Mutating an antibody Fv against a HicB-like antitoxin

The target was the HicB-like antitoxin of toxin-antitoxin system domain-containing protein from Pseudomonadota.

Target sequence: MFYPIVIHQEGDSAYGVTVPDLPGCFSAGDSLNKALINAKKAIKLHIESLLEDGESIPEGCELSRYTDDPKYSDGLWHIVEV

Starting Fv, numbered sequentially along each chain: VH: QVQLQQSDAELVKPGASVKISCKASGYTFTDDVMHWAKQKPEQGLEWIGYINPSNGKIKYNEKFKGKATLTADKSSSTAYMQLNSLTSEDSAVYFCKRGLFGHWGQGTTLTVSS VL: DIQMTQSPASLSVSVGETVTITCRASENIKERLAWYQQKQGKSPQLLVYAADIRADGVPSRFSGSGSGTQYSLKINSLQSEDFGSYYCQHLGRSNPTFGGGTRLEIK

The predicted pose of the binder on its target:
């Protein structure tokens, strides 16, 4: 399964990660590479929690859905496979 | 900004019922489950259960089945927890919490006193 | 049900010291663990989730580690604002149990 993620940083803060298709799934890291690694782990755990509850797992949307959304205009996009 | 605003403190008598509210803002209410937890000063935190506002699915900690009833009102973005047949053991601070990693409400203190 | 055994129950330390708090799970929880900080009279605040992922905005002096059944929260160079209570939580949906808590007090 693939999910677009958006990585952002304000000033000197750690890198934050938002997963638009998985509301409530967040990640962060002290470096860009660590934020990517942590995002994969956070997404896997979020999906496992949904499965445990018998919930449907949202599919990742195409990146183009989000790239022009002003909500995410200051972020760097990646696609994460889990 | 995500905020969970809980109802005010309650002082009630044994045997009564109380309904605690948790109003969500700063996110789409139906996008995540709402958890509830109980905290007594000397016993730490206990998970009560969750409700999924999108489909009404509920799970309870077995200890709280029959004690707690969870509901959600999509139109007001508000989750509710009703506590029945109150005793002094129910005196605690009760929290709502968004999802697995999410924000906590400010807590609602319940005092059950004769 | 998965039990979370948290230790120590309380700790008296000075500013600038390094503190380690541990949680032991009764079975392998696959790093599905969060750490919270709670100041007196306030709600818990997320510090770490997935065992070692620091939440956004949390100072780098906080770090989580562990796997399997053994997990730790480390606070390097303790600051005056770090005093309070700390809880671990297993992030299982069917039984997301909490540890008993650690009260961190100024010496």

All structures and effects on binding described here were predicted in silico, and none was measured.

Step 1 combined heavy-chain K57E + light-chain R93Y, and predicted affinity decreased sharply. In the starting design, which served as the template, K57 in CDR-H2 formed a salt bridge with target E55 and a hydrogen bond to the backbone of target D53. R93 in CDR-L3 paired with D53 and hydrogen-bonded to the backbone of target E52. The variant could not be placed reliably. Removing positive charges and adding a negative one probably suited this acidic patch poorly.

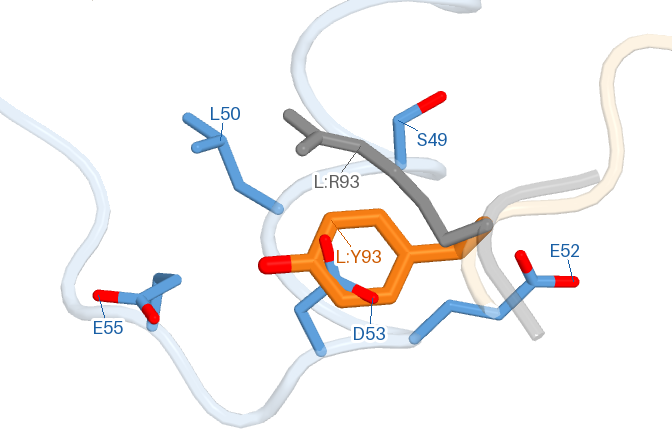
Light-chain R93Y overlaid on the earlier pose near target E52, D53 and E55, with the old side chain in gray, the new one in orange and target residues in blue. The close-ups each come from a single predicted structure, whose polar contacts are dashed; the text follows the consensus of the predictions, so the two can differ.

Step 2 tried light-chain R93L alone, which ranked lower than the template. Leucine can offer a nonpolar surface, but it cannot replace arginine's salt bridge to target D53. Losing that charge is a plausible cause, although the pose was too uncertain to show what leucine did.

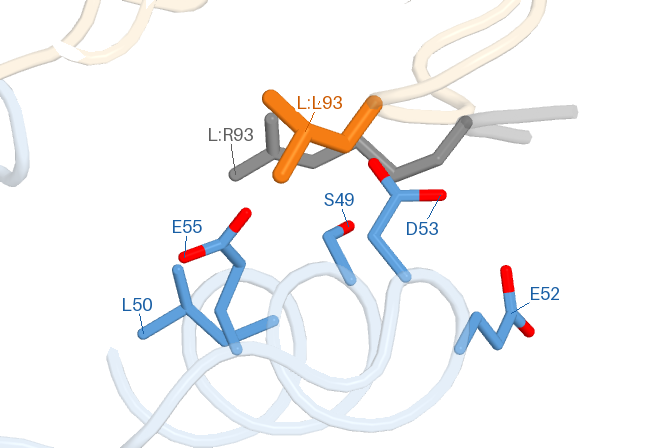
Light-chain R93L with target S49, L50, E52, D53 and E55.

In step 3, light-chain R32F + R93H underperformed badly in silico. R32 in CDR-L1 had formed a salt bridge with target E52, next to the one between R93 and target D53. Phenylalanine is uncharged and histidine mostly so at neutral pH, so both bridges were presumably lost. No dependable binding mode emerged, and the two effects could not be separated.

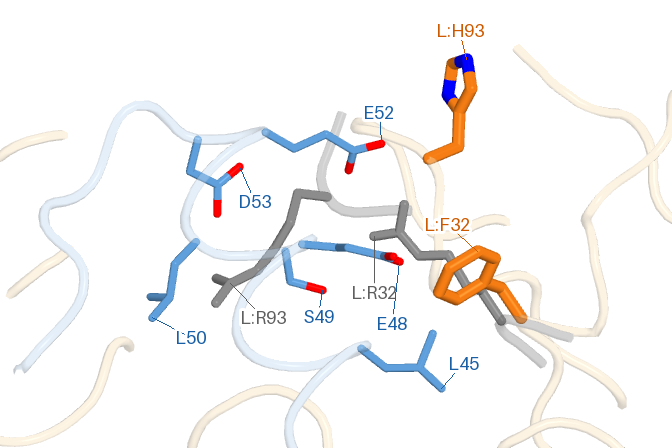
Light-chain R32F + R93H overlaid on the earlier pose near target L45, E48, E52 and D53.

Light-chain I53F, in step 4, was predicted to diminish binding severely. This CDR-L2 isoleucine rested against N38 and K41 on a target helix. With phenylalanine the complex became uncertain, which suggests that the spot had room for a compact branched side chain but not for a rigid ring.

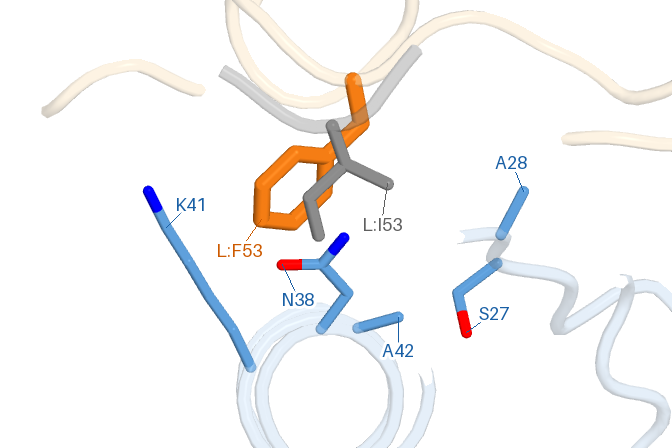
Light-chain I53F with target N38, K41 and A42.

Step 5 introduced light-chain R32M + D56Q, and predicted affinity increased. M32 gave up the salt bridge to target E52 and lay against target L45, a natural partner for a flexible hydrophobic side chain. In CDR-L2, D56 had only grazed target H8 and A28, while Q56 brushed E10, A14, Y15, G16 and A28. Heavy-chain N52 lost its hydrogen bond to target E55. Either the new packing or the removal of a negative charge near an acidic target could have helped. The double mutant became the template.

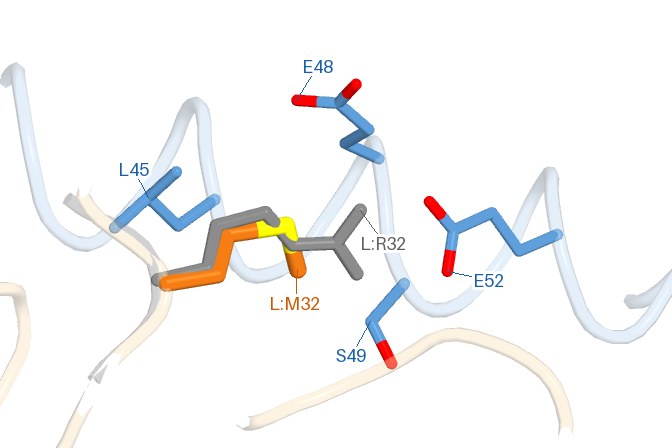
Light-chain R32M with target L45, E48, S49 and E52.

With heavy-chain V33P + N55Y in step 6, the design ranked far lower. Position 33 in CDR-H1 had no lasting target contact before or after, and Y55 in CDR-H2 lost the faint contact N55 had with target E55. Light-chain Y49 gained packing against target F26, but heavy-chain R98 and F101 came away from target F26 and C25, respectively. Proline restricts the backbone and may have disturbed the neighboring loops, though it was not tested alone.

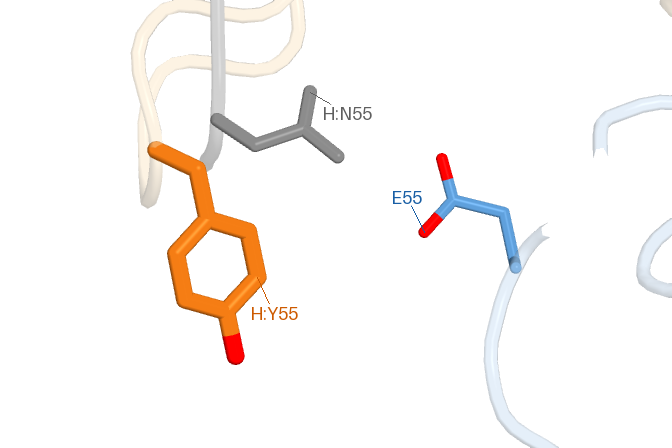
Heavy-chain N55Y with target E55.

Step 7 paired heavy-chain N55Y + light-chain Y49F, which outperformed the template in silico. This time Y55 hydrogen-bonded to target E55. Light-chain Y49, a framework residue, had hydrogen-bonded to the backbone of target F26 and S27, and F49 packed against those strand residues instead.

Elsewhere, heavy-chain K57 gained a salt bridge to target D53, light-chain M32 reached target S49, and light-chain Q56 hydrogen-bonded to the backbone of target A14. Light-chain R93 lost its backbone hydrogen bond to target E52. Both mutations were carried forward, with no way to divide the credit, and the result made V33P the likelier culprit in step 6.

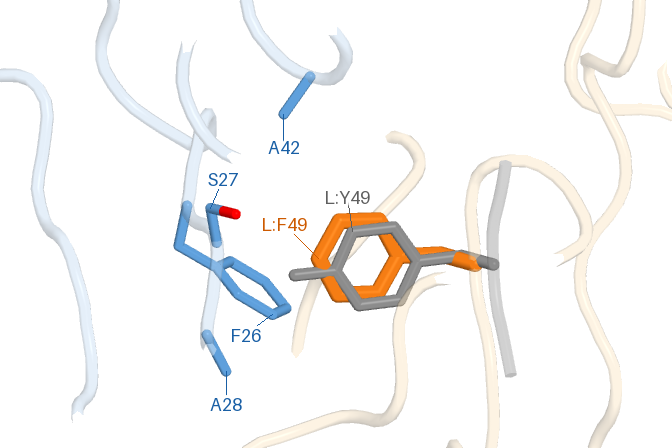
Light-chain Y49F with target F26, S27, A28 and A42.

In step 8, heavy-chain N52G + light-chain A50S caused a large decrease in predicted affinity. N52 in CDR-H2 was by now only marginally in contact with target E55, whereas A50 in CDR-L2 sat against target K41 and made a backbone hydrogen bond to it. The variant had no trustworthy pose. Glycine may have loosened its loop, or serine may have put a hydroxyl where a methyl fitted better.

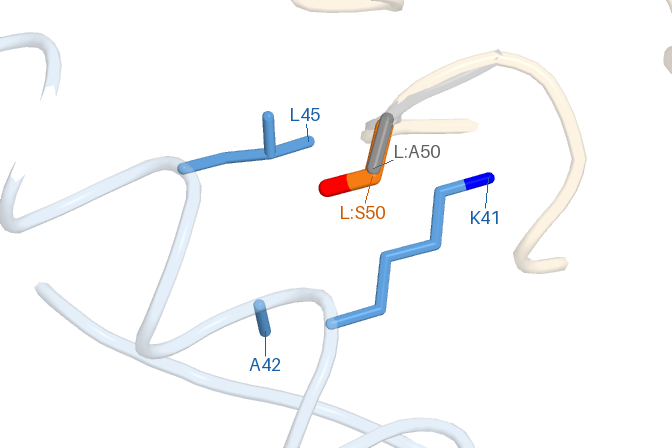
Light-chain A50S with target K41, A42 and L45.

Step 9 returned to light-chain R93L on the current template, where it ranked much lower. Leucine kept arginine's packing against target S49 and D53 and even added a backbone hydrogen bond to target E52, while light-chain Q56 lost its bond to target A14. These contacts hardly explained so large a drop. R93 had no salt bridge in this template, but its charge may still have mattered near so many carboxylates.

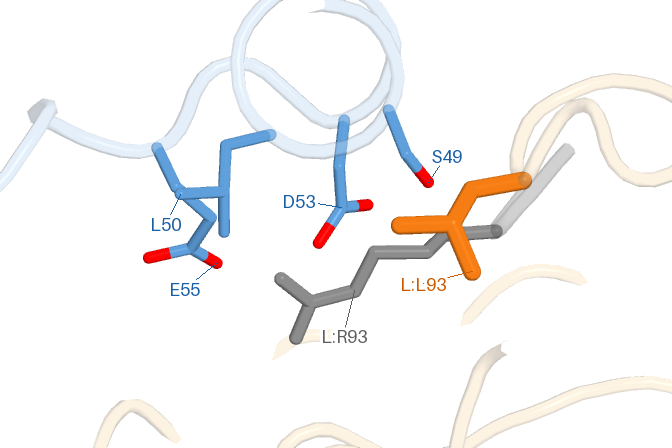
Light-chain R93L with target S49, L50, D53 and E55.

Heavy-chain Y50N + light-chain R93E, in step 10, was predicted to diminish binding greatly. Y50 in CDR-H2 had both packed against and hydrogen-bonded to target D53, which R93 also touched. Asparagine was probably too short to stand in for tyrosine, and glutamate would be expected to repel the acidic patch. The model could not settle on a complex, so neither explanation could be checked.

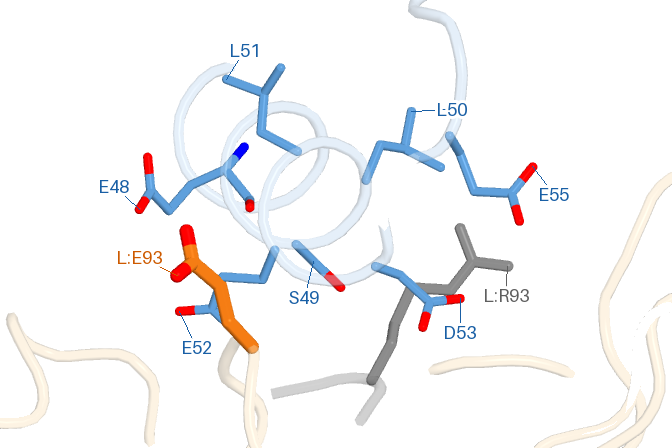
Light-chain R93E overlaid on the earlier pose near target E48, E52, D53 and E55.

Step 11 tested light-chain G92R and left predicted affinity essentially unchanged. The CDR-L3 glycine had scarcely reached target E52. Arginine formed a salt bridge with it, and light-chain R93 recovered its backbone hydrogen bond to the same residue. However, heavy-chain K57 lost its bridge to target D53, and heavy-chain F101 left target C25. The gains and losses apparently canceled, and the template was kept.

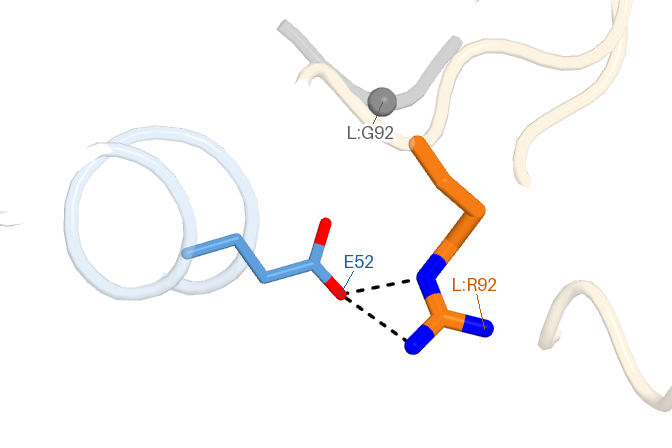
Light-chain G92R with target E52.

In step 12, heavy-chain G102F + light-chain F49Y underperformed by a wide margin in silico. G102 in CDR-H3 had made no stable contact, and F102 now packed against target F26. The restored Y49 kept its packing and hydrogen-bonded to the backbone of target F26, S27 and A28. Despite these additions, heavy-chain F101 lost target C25, as it had in the neutral step 11, so the contacts did not account well for the drop. Strain from replacing a glycine with a bulky ring was one possibility.

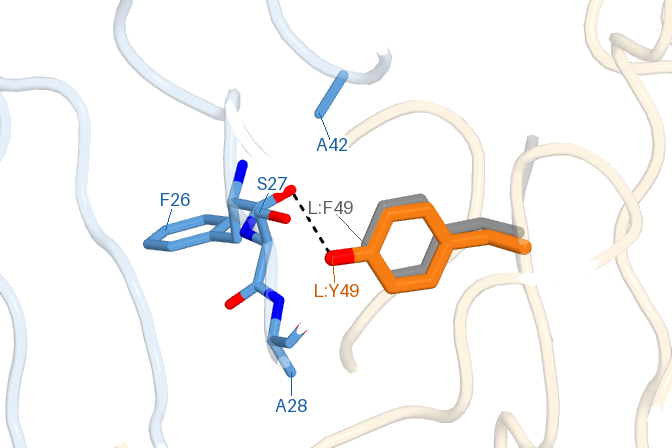
Light-chain F49Y with target F26, S27, A28 and A42.

Predicted affinity decreased steeply with heavy-chain D32Q + light-chain F49I in step 13. In CDR-H1, Q32 packed against target P23, where D32 had only skimmed P23 and G24. I49 held on to target F26 but no longer covered S27. Light-chain R93 gained a salt bridge to target D53 as heavy-chain K57 lost its own, and light-chain M32 slipped off target S49. A flat ring may cover this strand better than a branched side chain, but D32Q could also have contributed.

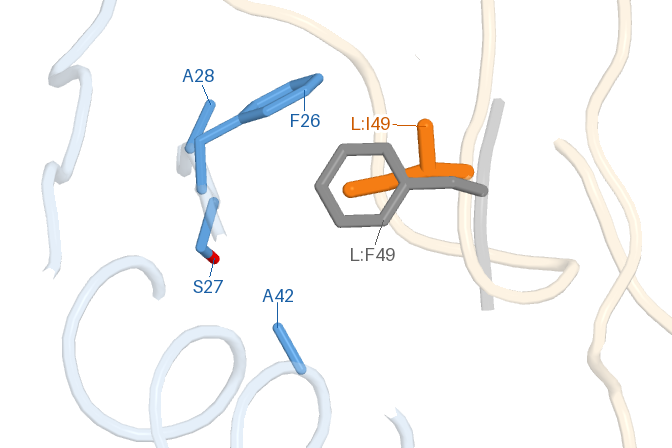
Light-chain F49I with target F26, S27, A28 and A42.

Step 14 made the single mutation light-chain G92S, which was predicted to boost binding. Serine turned glycine's glancing contact with target E52 into a hydrogen bond. Beside it, light-chain R93 regained both its backbone hydrogen bond to E52 and its salt bridge to target D53, and light-chain S94 settled against D53. Unlike arginine in step 11, the small polar residue engaged E52 without costing contacts elsewhere, perhaps also steadying the loop. This variant became the template.

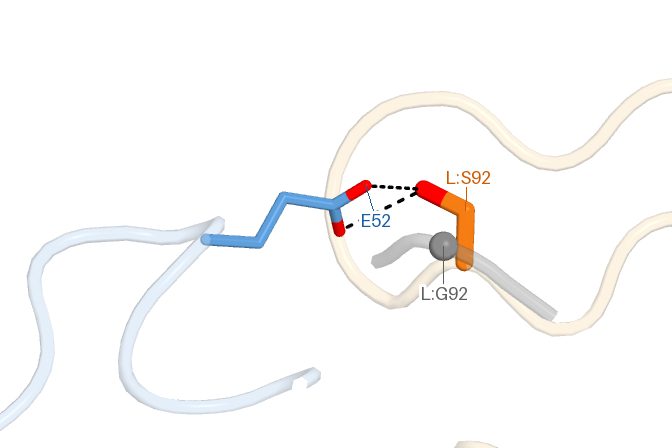
Light-chain G92S with target E52.

Step 15, heavy-chain D32E + light-chain R93L, ranked far below the new template. D32 had been at the edge of the interface near target P23 and G24. R93 had lain along target S49, L50 and D53, with polar bonds to E52 and D53. The variant's placement was unreliable. Given the earlier results, leucine was the obvious suspect, although the longer acid at heavy-chain position 32 may have added to the loss.

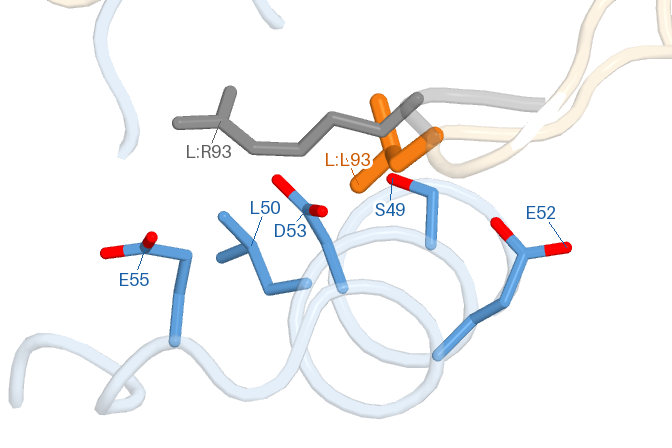
Light-chain R93L overlaid on the earlier pose near target S49, L50, E52 and D53.

Step 16 isolated light-chain R93L on the same template, and predicted affinity decreased. Leucine still packed against target L50 and D53 and made a backbone hydrogen bond to S49, but the salt bridge to D53 and the backbone bond to E52 were gone. Light-chain S92 also lost its bond to target E52, and S94 lost contact with D53. Arginine therefore seemed to support its neighbors as well as supply a charge.

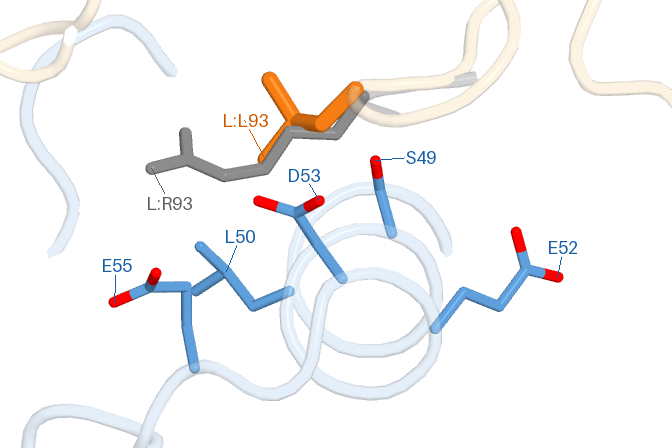
Light-chain R93L with target S49, L50, E52, D53 and E55.

In step 17, heavy-chain N52S ranked much lower than the template. Asparagine had made only slight contact with target E55, and serine made no persistent contact at all. The other losses were in the light chain: K30 lost a salt bridge to target E48, R93 its backbone bond to target E52, and S94 its packing against target D53. N52 may have helped shape CDR-H2 and so position the whole Fv, which would also fit the result with glycine in step 8.

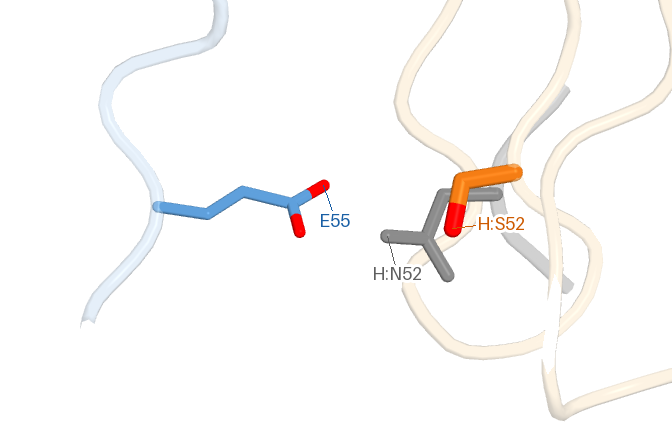
Heavy-chain N52S with target E55.

The best design overall came from step 14 and carried heavy-chain N55Y and light-chain R32M + Y49F + D56Q + G92S. It ranked far higher than the starting design, and its interface was predicted with confidence.

Final Fv: VH: QVQLQQSDAELVKPGASVKISCKASGYTFTDDVMHWAKQKPEQGLEWIGYINPSYGKIKYNEKFKGKATLTADKSSSTAYMQLNSLTSEDSAVYFCKRGLFGHWGQGTTLTVSS VL: DIQMTQSPASLSVSVGETVTITCRASENIKEMLAWYQQKQGKSPQLLVFAADIRAQGVPSRFSGSGSGTQYSLKINSLQSEDFGSYYCQHLSRSNPTFGGGTRLEIK

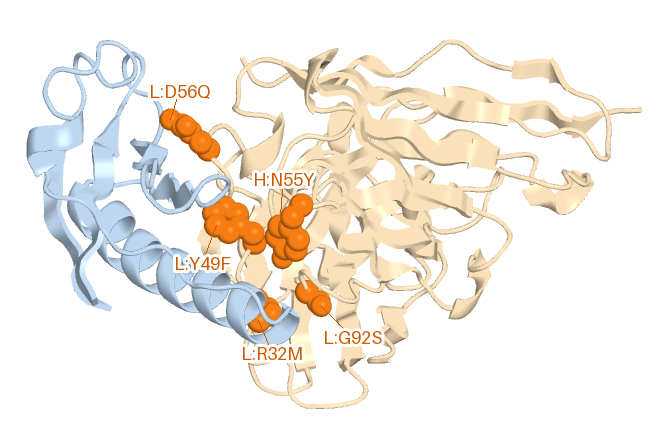
The final complex, with the target in pale blue, the Fv in pale orange and the side chains that differ from the start as orange spheres.

Taken together, the predictions favored positive charges and hydrogen-bond donors facing the target's acidic E48, E52, D53 and E55. Heavy-chain Y50, Y55, K57 and K59 and light-chain K30, S92, R93 and S94 filled those roles. The clearest evidence was for keeping arginine at light-chain 93 and placing a small hydroxyl-bearing side chain at 92, where an extra salt bridge brought no net gain.

On the less polar surfaces, the favored design set light-chain M32 against target L45, and the rings of light-chain F49 and heavy-chain F101 around target F26, with light-chain Q56 bonding to the backbone of target A14. M32, F49 and Q56 each arrived in a double mutant, so their individual value remained uncertain. Target K41 was met by acidic light-chain E31 and D52 and compact A50 and I53, while light-chain R54 paired with target D30.

The predictions argued against leucine at light-chain 93, a bulky ring at light-chain 53, and shortening heavy-chain N52 despite its minimal direct contact. On weaker evidence from paired mutations, they also disfavored acids facing the target's acidic patch, proline at heavy-chain 33 and a large residue at heavy-chain 102.